The target is a bacterial PARP alpha-helical domain-containing protein.

Target sequence: MNNDRRDAITKIIERISEMQAMAASIREEVETIRDEEQEYFDNMPEGLANSERGEKAENAIDQLNQVIDDLESLGENDFAHCLTEAMT

Starting minibinder: MSAALRELLEFLQSLLRELERLARRSGSRRLRRFVARFRKLVERFERGRSRPGGWTPDEMERSIERAAAAA

Computed backbone of the complex, before any changes:
């Protein structure tokens, strides 16, 4: 690995840090929406919770949780460590 | 929110392209392995968009809005 390539990888590590901050910010927004949908579902009368409307709310919560999991994976992986090792 | 998720995906795709360019010019197995792993993560994020009933930022927001309006 020469110095020019090492410099390019260092800049990519900085951009990855920016990506991880962005992912964390978006995760907070999605968690807020997920929490609101969970409250909407939890406040449904029991008859309504077992209906099509309750199923749609549960499906939305599940999809939001999957997005949250993906965003956690992006924000919590130690990409900088892996790239630093590749510079050797 | 949906625009933010789209922007994140575009950022990821841009990073992946730059990493792939560096890996093609490198003899480093560690860098090639990292890029392969990073590509899989980006593809997983993209696949969440393509699943039946799965998320796209815009489609998921519309589904939630439709469910709330039906209340």
């Amino acid at each position: 690995m020469n110095n020019d390539r090492r410099d390019a990888i260092t800049k990519i590590i900085e951009r990855i840090s920016e990506m991880q901050a962005m992912a964390a910010s978006i995760r907070e927004e999605v968690e807020t929406i997920r929490d609101e949908e969970q409250e909407y579902f939890d406040n449904m009368p029991e008859g309504l919770a077992n209906s099509e409307r309750g199923e749609k709310a549960e499906n939305a919560i599940d999809q939001l949780n999957q997005v949250i999991d993906d965003l956690e994976s992006l924000g919590e992986n130690d990409f900088a460590h892996c790239l630093t090792e590749a510079m050797t | 929110m949906s625009a933010a998720l789209r922007e994140l995906l575009e950022f990821l795709q841009s990073l992946l392209r730059e990493l792939e360019r560096l890996a093609r010019r490198s003899g480093s197995r560690r860098l090639r392995r990292f890029v392969a792993r990073f590509r899989k993560l980006v593809e997983r994020f993209e696949r969440g968009r393509s699943r039946p009933g799965g998320w796209t930022p815009d489609e998921m927001e519309r589904s939630i809005e439709r469910a709330a309006a039906a209340a």

All structures and binding effects described here come from prediction, and none has been measured.

## Position 15

What happens on changing the binder's leucine 15 to tryptophan, where the first helix rests against target Arg15, Ile16 and Met19?

Result: Predicted affinity decreases sharply, and the parent, here the starting design, is kept. No reliable pose emerges, probably because the bulky indole cannot fit the space leucine fills.

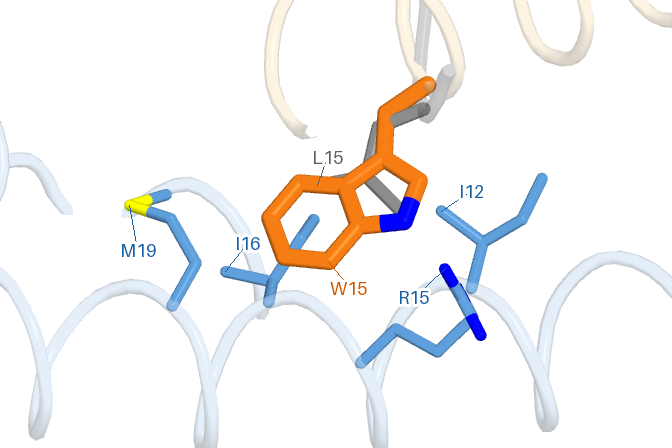
Leucine 15 to tryptophan, with the old side chain gray, the new one orange, and target Ile12, Arg15, Ile16 and Met19 blue. Dashes in these pictures mark polar contacts in a single prediction; the discussion ignores those that don't recur across predictions.

## Position 60

The binder's third helix meets target Leu64 and Val67 through Met60. What comes of changing methionine 60 to threonine?

Result: Computed binding is about the same, so the parent stays. Threonine makes no lasting target contact, suggesting that methionine's contacts are dispensable.

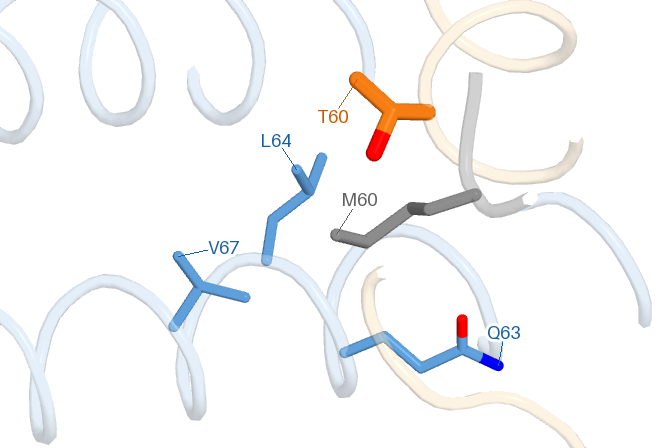
Methionine 60 to threonine, beside target Gln63, Leu64 and Val67.

## Position 63

How does serine 63 to alanine fare, at a third-helix site with no stable target contact?

Result: The predicted effect is neutral, and the substitution is dropped. Alanine only grazes target Ile33, Ala60 and Leu64, probably burying too little surface to matter.

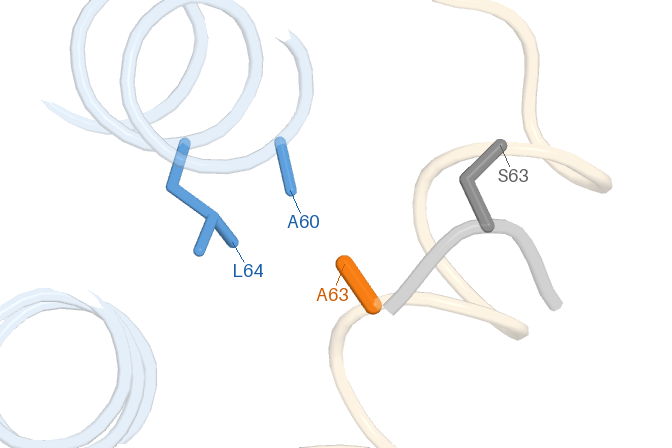
Serine 63 to alanine near target Ala60 and Leu64, with the parent overlaid on the new pose.

## Position 54

Binder Gly54 lies in a loop, just brushing target Gln63. What does glycine 54 to glutamine do?

Result: The variant is a poorer predicted binder, with no dependable pose, and is set aside. Contacts do not explain this, though the loop may need glycine's backbone freedom.

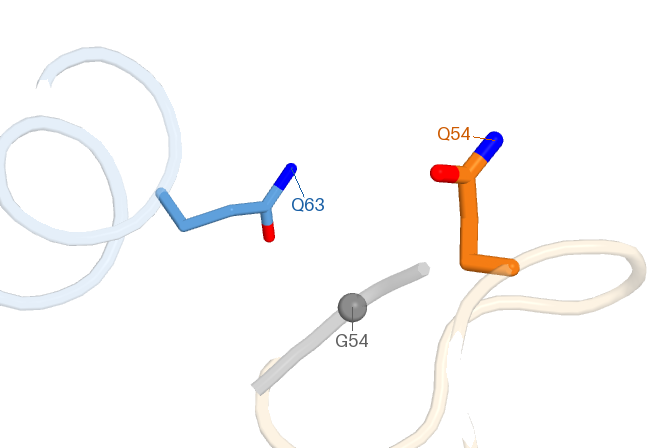
Glycine 54 to glutamine near target Gln63, with the variant overlaid on the parent's pose.

## Position 48

In the binder's second helix, Gly48 has no consistent partner on the target. What follows from glycine 48 to serine?

Result: Computed binding goes up, and this variant becomes the parent. Serine hydrogen-bonds to target Asp70, while binder Ser28 gains a bond to the backbone of target Ala86 and binder Arg25 loses one to target Arg5. Pairing a hydroxyl with the carboxylate likely helps, and replacing glycine may also steady the helix.

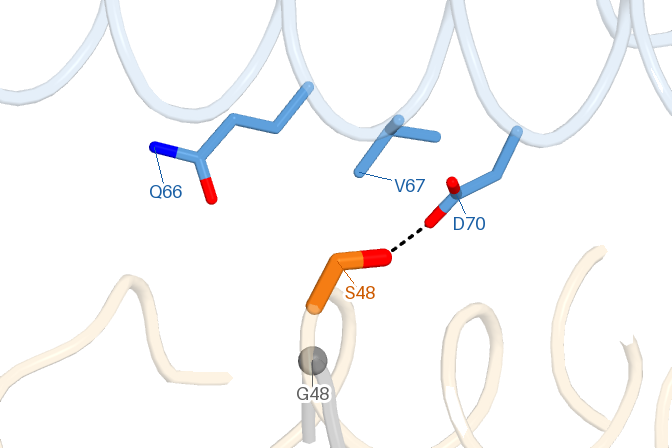
Glycine 48 to serine, with target Gln66, Val67 and Asp70.

## Position 4

What about alanine 4 to lysine, where the binder's first helix sits against target Ile26?

Result: Predicted affinity increases, and Lys4 is carried forward. It still touches Ile26 and adds a salt bridge with target Glu29. Lysine seems suited to this spot, offering a hydrocarbon stem to one neighbour and a positive tip to the other.

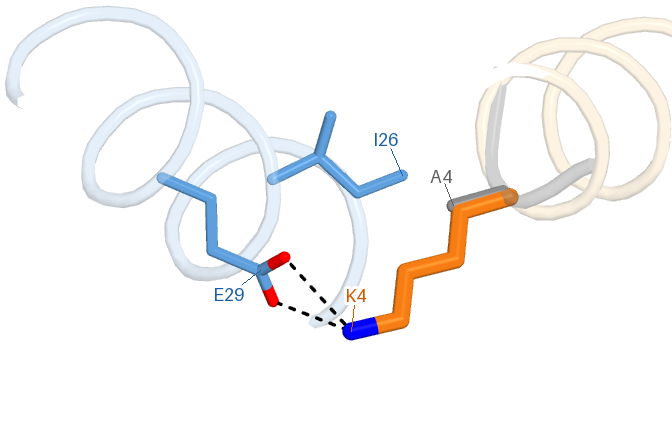
Alanine 4 to lysine, with target Ile26 and Glu29.

## Positions 12, 30 and 52

Binder Leu12 contacts target Met19 and Leu74, binder Arg30 touches target Ala86 and hydrogen-bonds to Thr88 and the Glu85 backbone, and binder Pro52 skims target Gln63. How do leucine 12 to alanine, arginine 30 to tryptophan and proline 52 to glycine fare together?

Result: The predicted effect is strongly negative, so the parent stands. Ala12 hardly reaches target Met19, Trp30 lies against target Cys82, Leu83 and Ala86 without arginine's hydrogen bonds, and Gly52 remains peripheral. Lost packing and lost hydrogen bonds are both plausible causes, but no single substitution can be blamed.

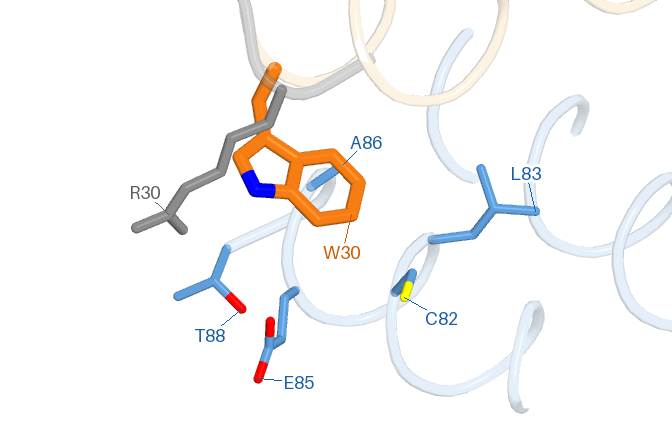
Arginine 30 to tryptophan, with target Cys82, Leu83, Glu85, Ala86 and Thr88.

## Position 52

What does proline 52 to valine do, where the binder's second helix lightly touches target Gln63?

Result: It is predicted to strengthen binding and joins the parent. Valine settles against target Gln63 and Val67, and binder Met1, Phe11 and Ser48 gain contacts too. Better coverage of the nonpolar surface around Val67 is a likely reason.

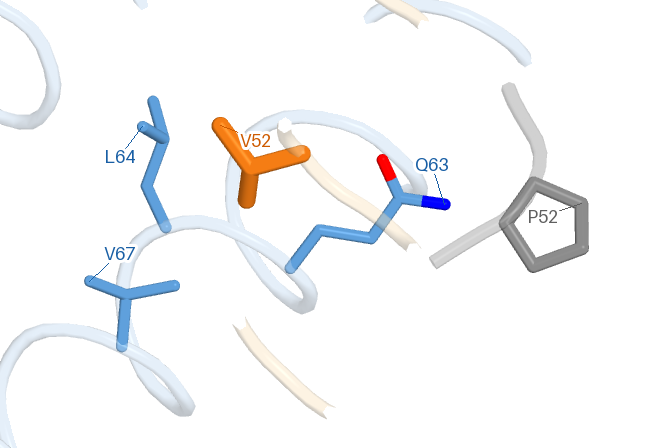
Proline 52 to valine near target Gln63, Leu64 and Val67, with the parent overlaid on the new pose.

## Position 15 again

Binder Leu15 still lies against target Arg15, Ile16 and Met19. How does leucine 15 to isoleucine compare?

Result: Predicted affinity holds level, and leucine stays. Isoleucine reaches the same residues, suggesting that this site accepts different branching more readily than tryptophan's bulk.

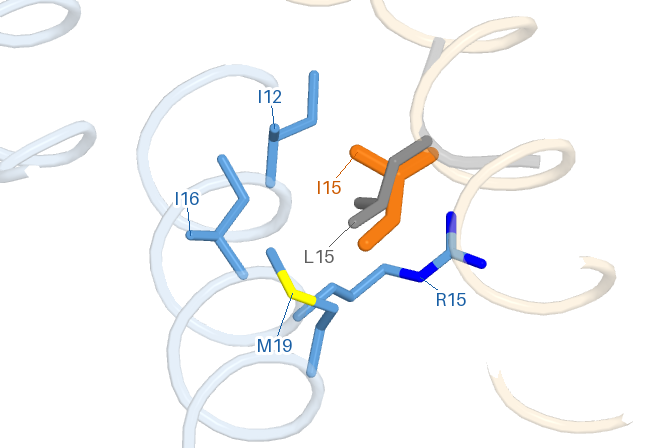
Leucine 15 to isoleucine, with target Ile12, Arg15, Ile16 and Met19.

## Position 18

From the binder's first helix, Glu18 makes glancing contact with target Ile12 and Arg15. What is the effect of glutamate 18 to glutamine?

Result: Computed binding scarcely moves, and the parent is retained. Glutamine sits closer against both residues and hydrogen-bonds to Arg15, but losing the charge attraction to that arginine may offset the gain.

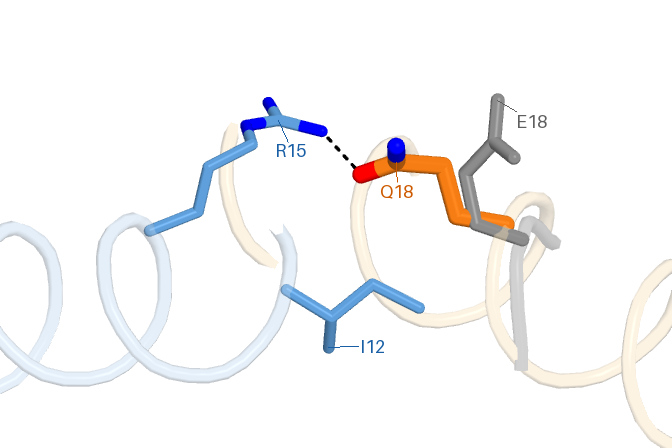
Glutamate 18 to glutamine, with target Ile12 and Arg15.

## Position 41

What happens with leucine 41 to histidine, where the binder's second helix leans on target Phe79?

Result: The variant is a comparable predicted binder and is not adopted. Histidine keeps the Phe79 contact and hydrogen-bonds to target Ser73, while binder Ser28 loses its bond to target Ala86, perhaps an even trade.

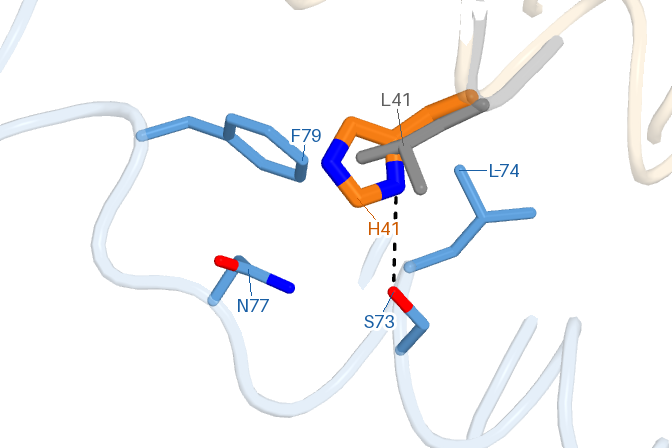
Leucine 41 to histidine, with target Ser73, Leu74, Asn77 and Phe79.

## Position 45

Phe45, in the binder's second helix, nestles among target Asp70, Leu71 and Leu74. What comes of phenylalanine 45 to isoleucine?

Result: Computed binding goes down steeply, so phenylalanine stays. Isoleucine touches Asp70 and Leu74 but misses Leu71, and binder Met1, Ser48 and Val52 lose contacts. The ring's reach probably helps seat this part of the binder.

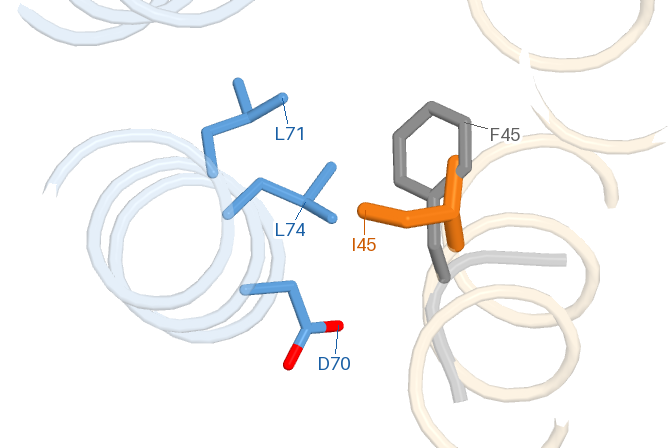
Phenylalanine 45 to isoleucine, with target Asp70, Leu71 and Leu74.

## Position 11

Phe11, in the binder's first helix, spreads across target Arg15, Glu18, Met19 and Met22. What comes of phenylalanine 11 to leucine?

Result: Predicted affinity is essentially unchanged, and the parent continues. Leucine retains only Met19, so the ring's wider contacts apparently add little.

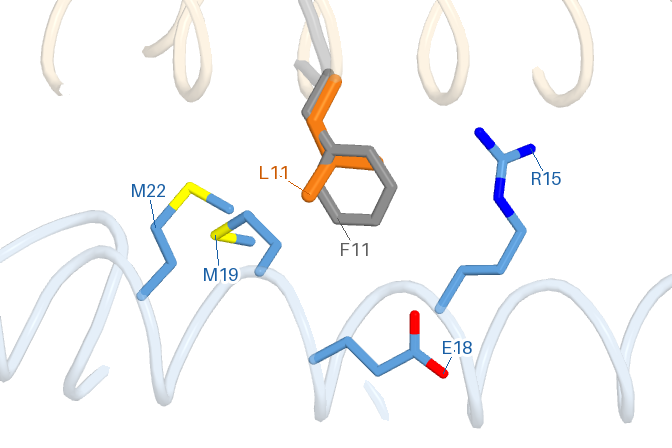
Phenylalanine 11 to leucine, with target Arg15, Glu18, Met19 and Met22.

## Position 59

How does glutamate 59 to aspartate fare, at a site in the binder's third helix without lasting target contact?

Result: The predicted effect is negligible, and glutamate is kept. Aspartate also stays off the target and preserves the charge, which likely explains the tie.

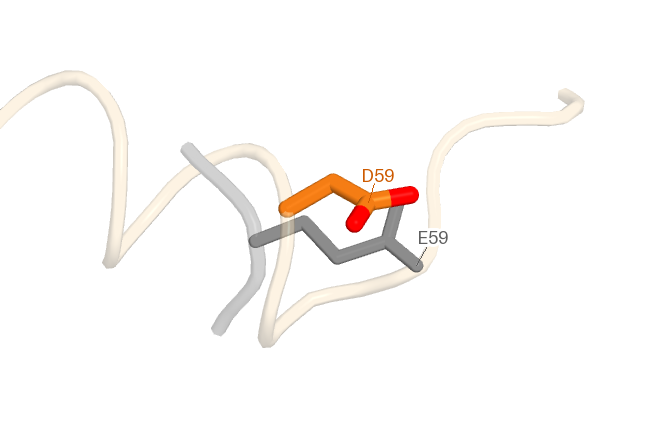
Glutamate 59 to aspartate, with no target residue near enough to draw.

## Positions 4, 25 and 26

Binder Lys4 touches target Ile26 and pairs with Glu29, while binder Arg25 and Ser26, at the same helix's far end, graze target Arg5. What follows from combining lysine 4 to methionine, arginine 25 to lysine and serine 26 to alanine?

Result: The combination is predicted to weaken binding and is discarded. Met4 keeps lysine's neighbours but not its salt bridge, Lys25 has no steady partner, and Ala26 rests on target Arg5. The missing charge pair may contribute, although this variant does not isolate it.

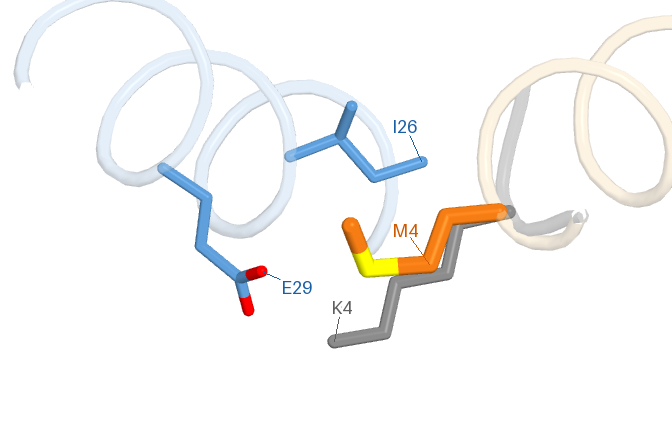
Lysine 4 to methionine, with target Ile26 and Glu29.

## Positions 28, 45 and 63

The binder's loop residue Ser28 hydrogen-bonds to the backbone of target Ala86, its Phe45 meets target Asp70, Leu71 and Leu74, and its Ser63 now hydrogen-bonds to target Glu37. What do serine 28 to lysine, phenylalanine 45 to glutamate and serine 63 to alanine do together?

Result: This is a far poorer predicted binder, with no trustworthy pose, and the parent remains. Replacing the ring with a charge beside target leucines is the likeliest cause, given the isoleucine result, but the other substitutions may contribute.

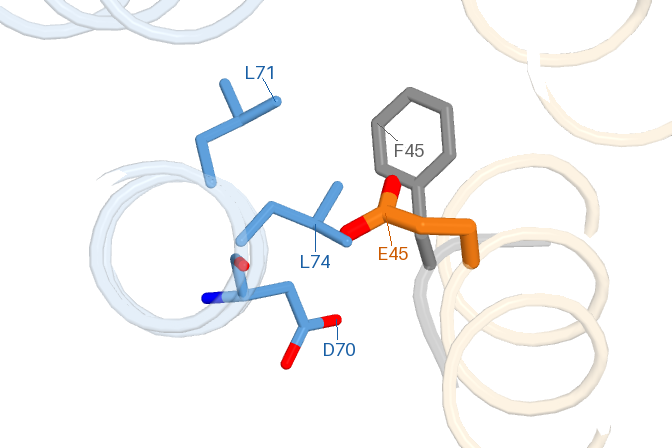
Phenylalanine 45 to glutamate, with target Asp70, Leu71 and Leu74.

## Positions 18, 22 and 49

Only light contacts link binder Glu18 to target Ile12 and Arg15, binder Leu22 in the first helix to target Arg5, Ala8, Ile9 and Ile12, and binder Arg49 in the second to target Val67. How do glutamate 18 to glutamine, leucine 22 to glutamate and arginine 49 to alanine fare together?

Result: The predicted effect is positive, and all three are kept. Gln18 lies against target Ile12 and hydrogen-bonds to Arg15, Glu22 meets target Ala8 and Ile9, and Ala49 stays marginal. Gln18 alone makes no clear difference, so the gain probably involves the other substitutions or their combination. Glu22 might restore negative charge near the target's arginines, though no salt bridge appears there.

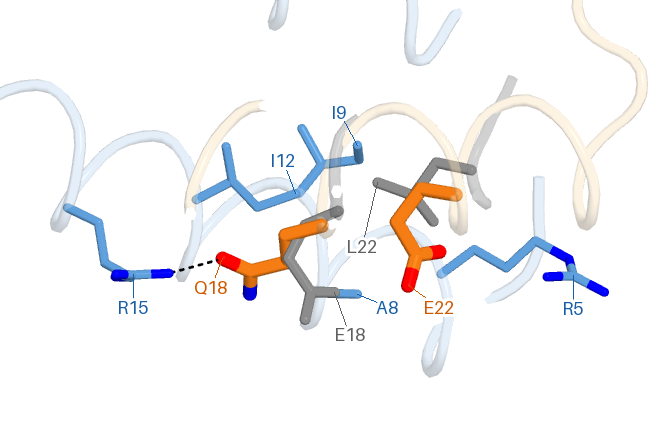
Leucine 22 to glutamate and glutamate 18 to glutamine, with target Arg5, Ala8, Ile9, Ile12 and Arg15.

## What does this target want?

The last variant is the best overall and a far better predicted binder than the start. It carries Lys4, Gln18, Glu22, Ser48, Ala49 and Val52, and its interface is modelled with confidence.

Final sequence: MSAKLRELLEFLQSLLRQLEREARRSGSRRLRRFVARFRKLVERFERSASRVGGWTPDEMERSIERAAAAA

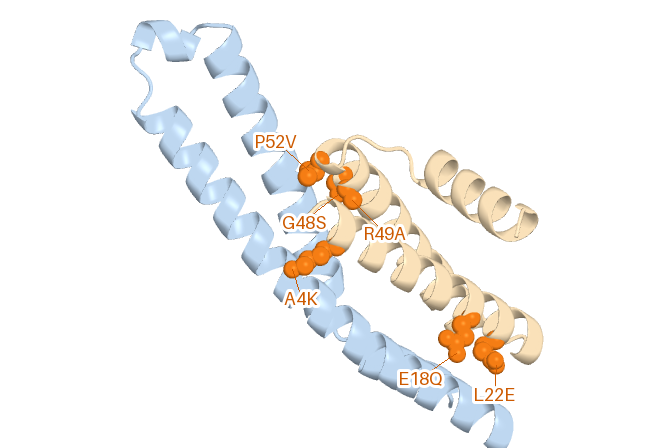
The final complex, with the target pale blue, the binder pale orange and side chains that differ from the start as orange spheres.

The predictions favor a hydrophobic face built from the binder's first two helices. Its Leu8, Leu12, Leu15 and Leu19 follow the target helix from Ile26 to Ile12, while its Phe34, Phe38 and Leu41 gather around target Phe79. Binder position 45 does best with an aromatic ring reaching target Leu71, position 15 with a medium aliphatic side chain, and position 52 with valine against target Val67.

Around that core, they favor matched polar partners: lysine at binder position 4 for target Glu29, serine at 48 for target Asp70, and binder Gln18, Glu22 and Ala49 as a set. Binder positions 11, 41, 59, 60 and 63 tolerate the single substitutions tried. The predictions argue against great bulk at 15, losing the ring at 45 and glutamine in place of loop Gly54. Less certainly, since these come only in combinations, they discourage shrinking Leu12, removing Arg30's hydrogen bonds or giving up Lys4's charge.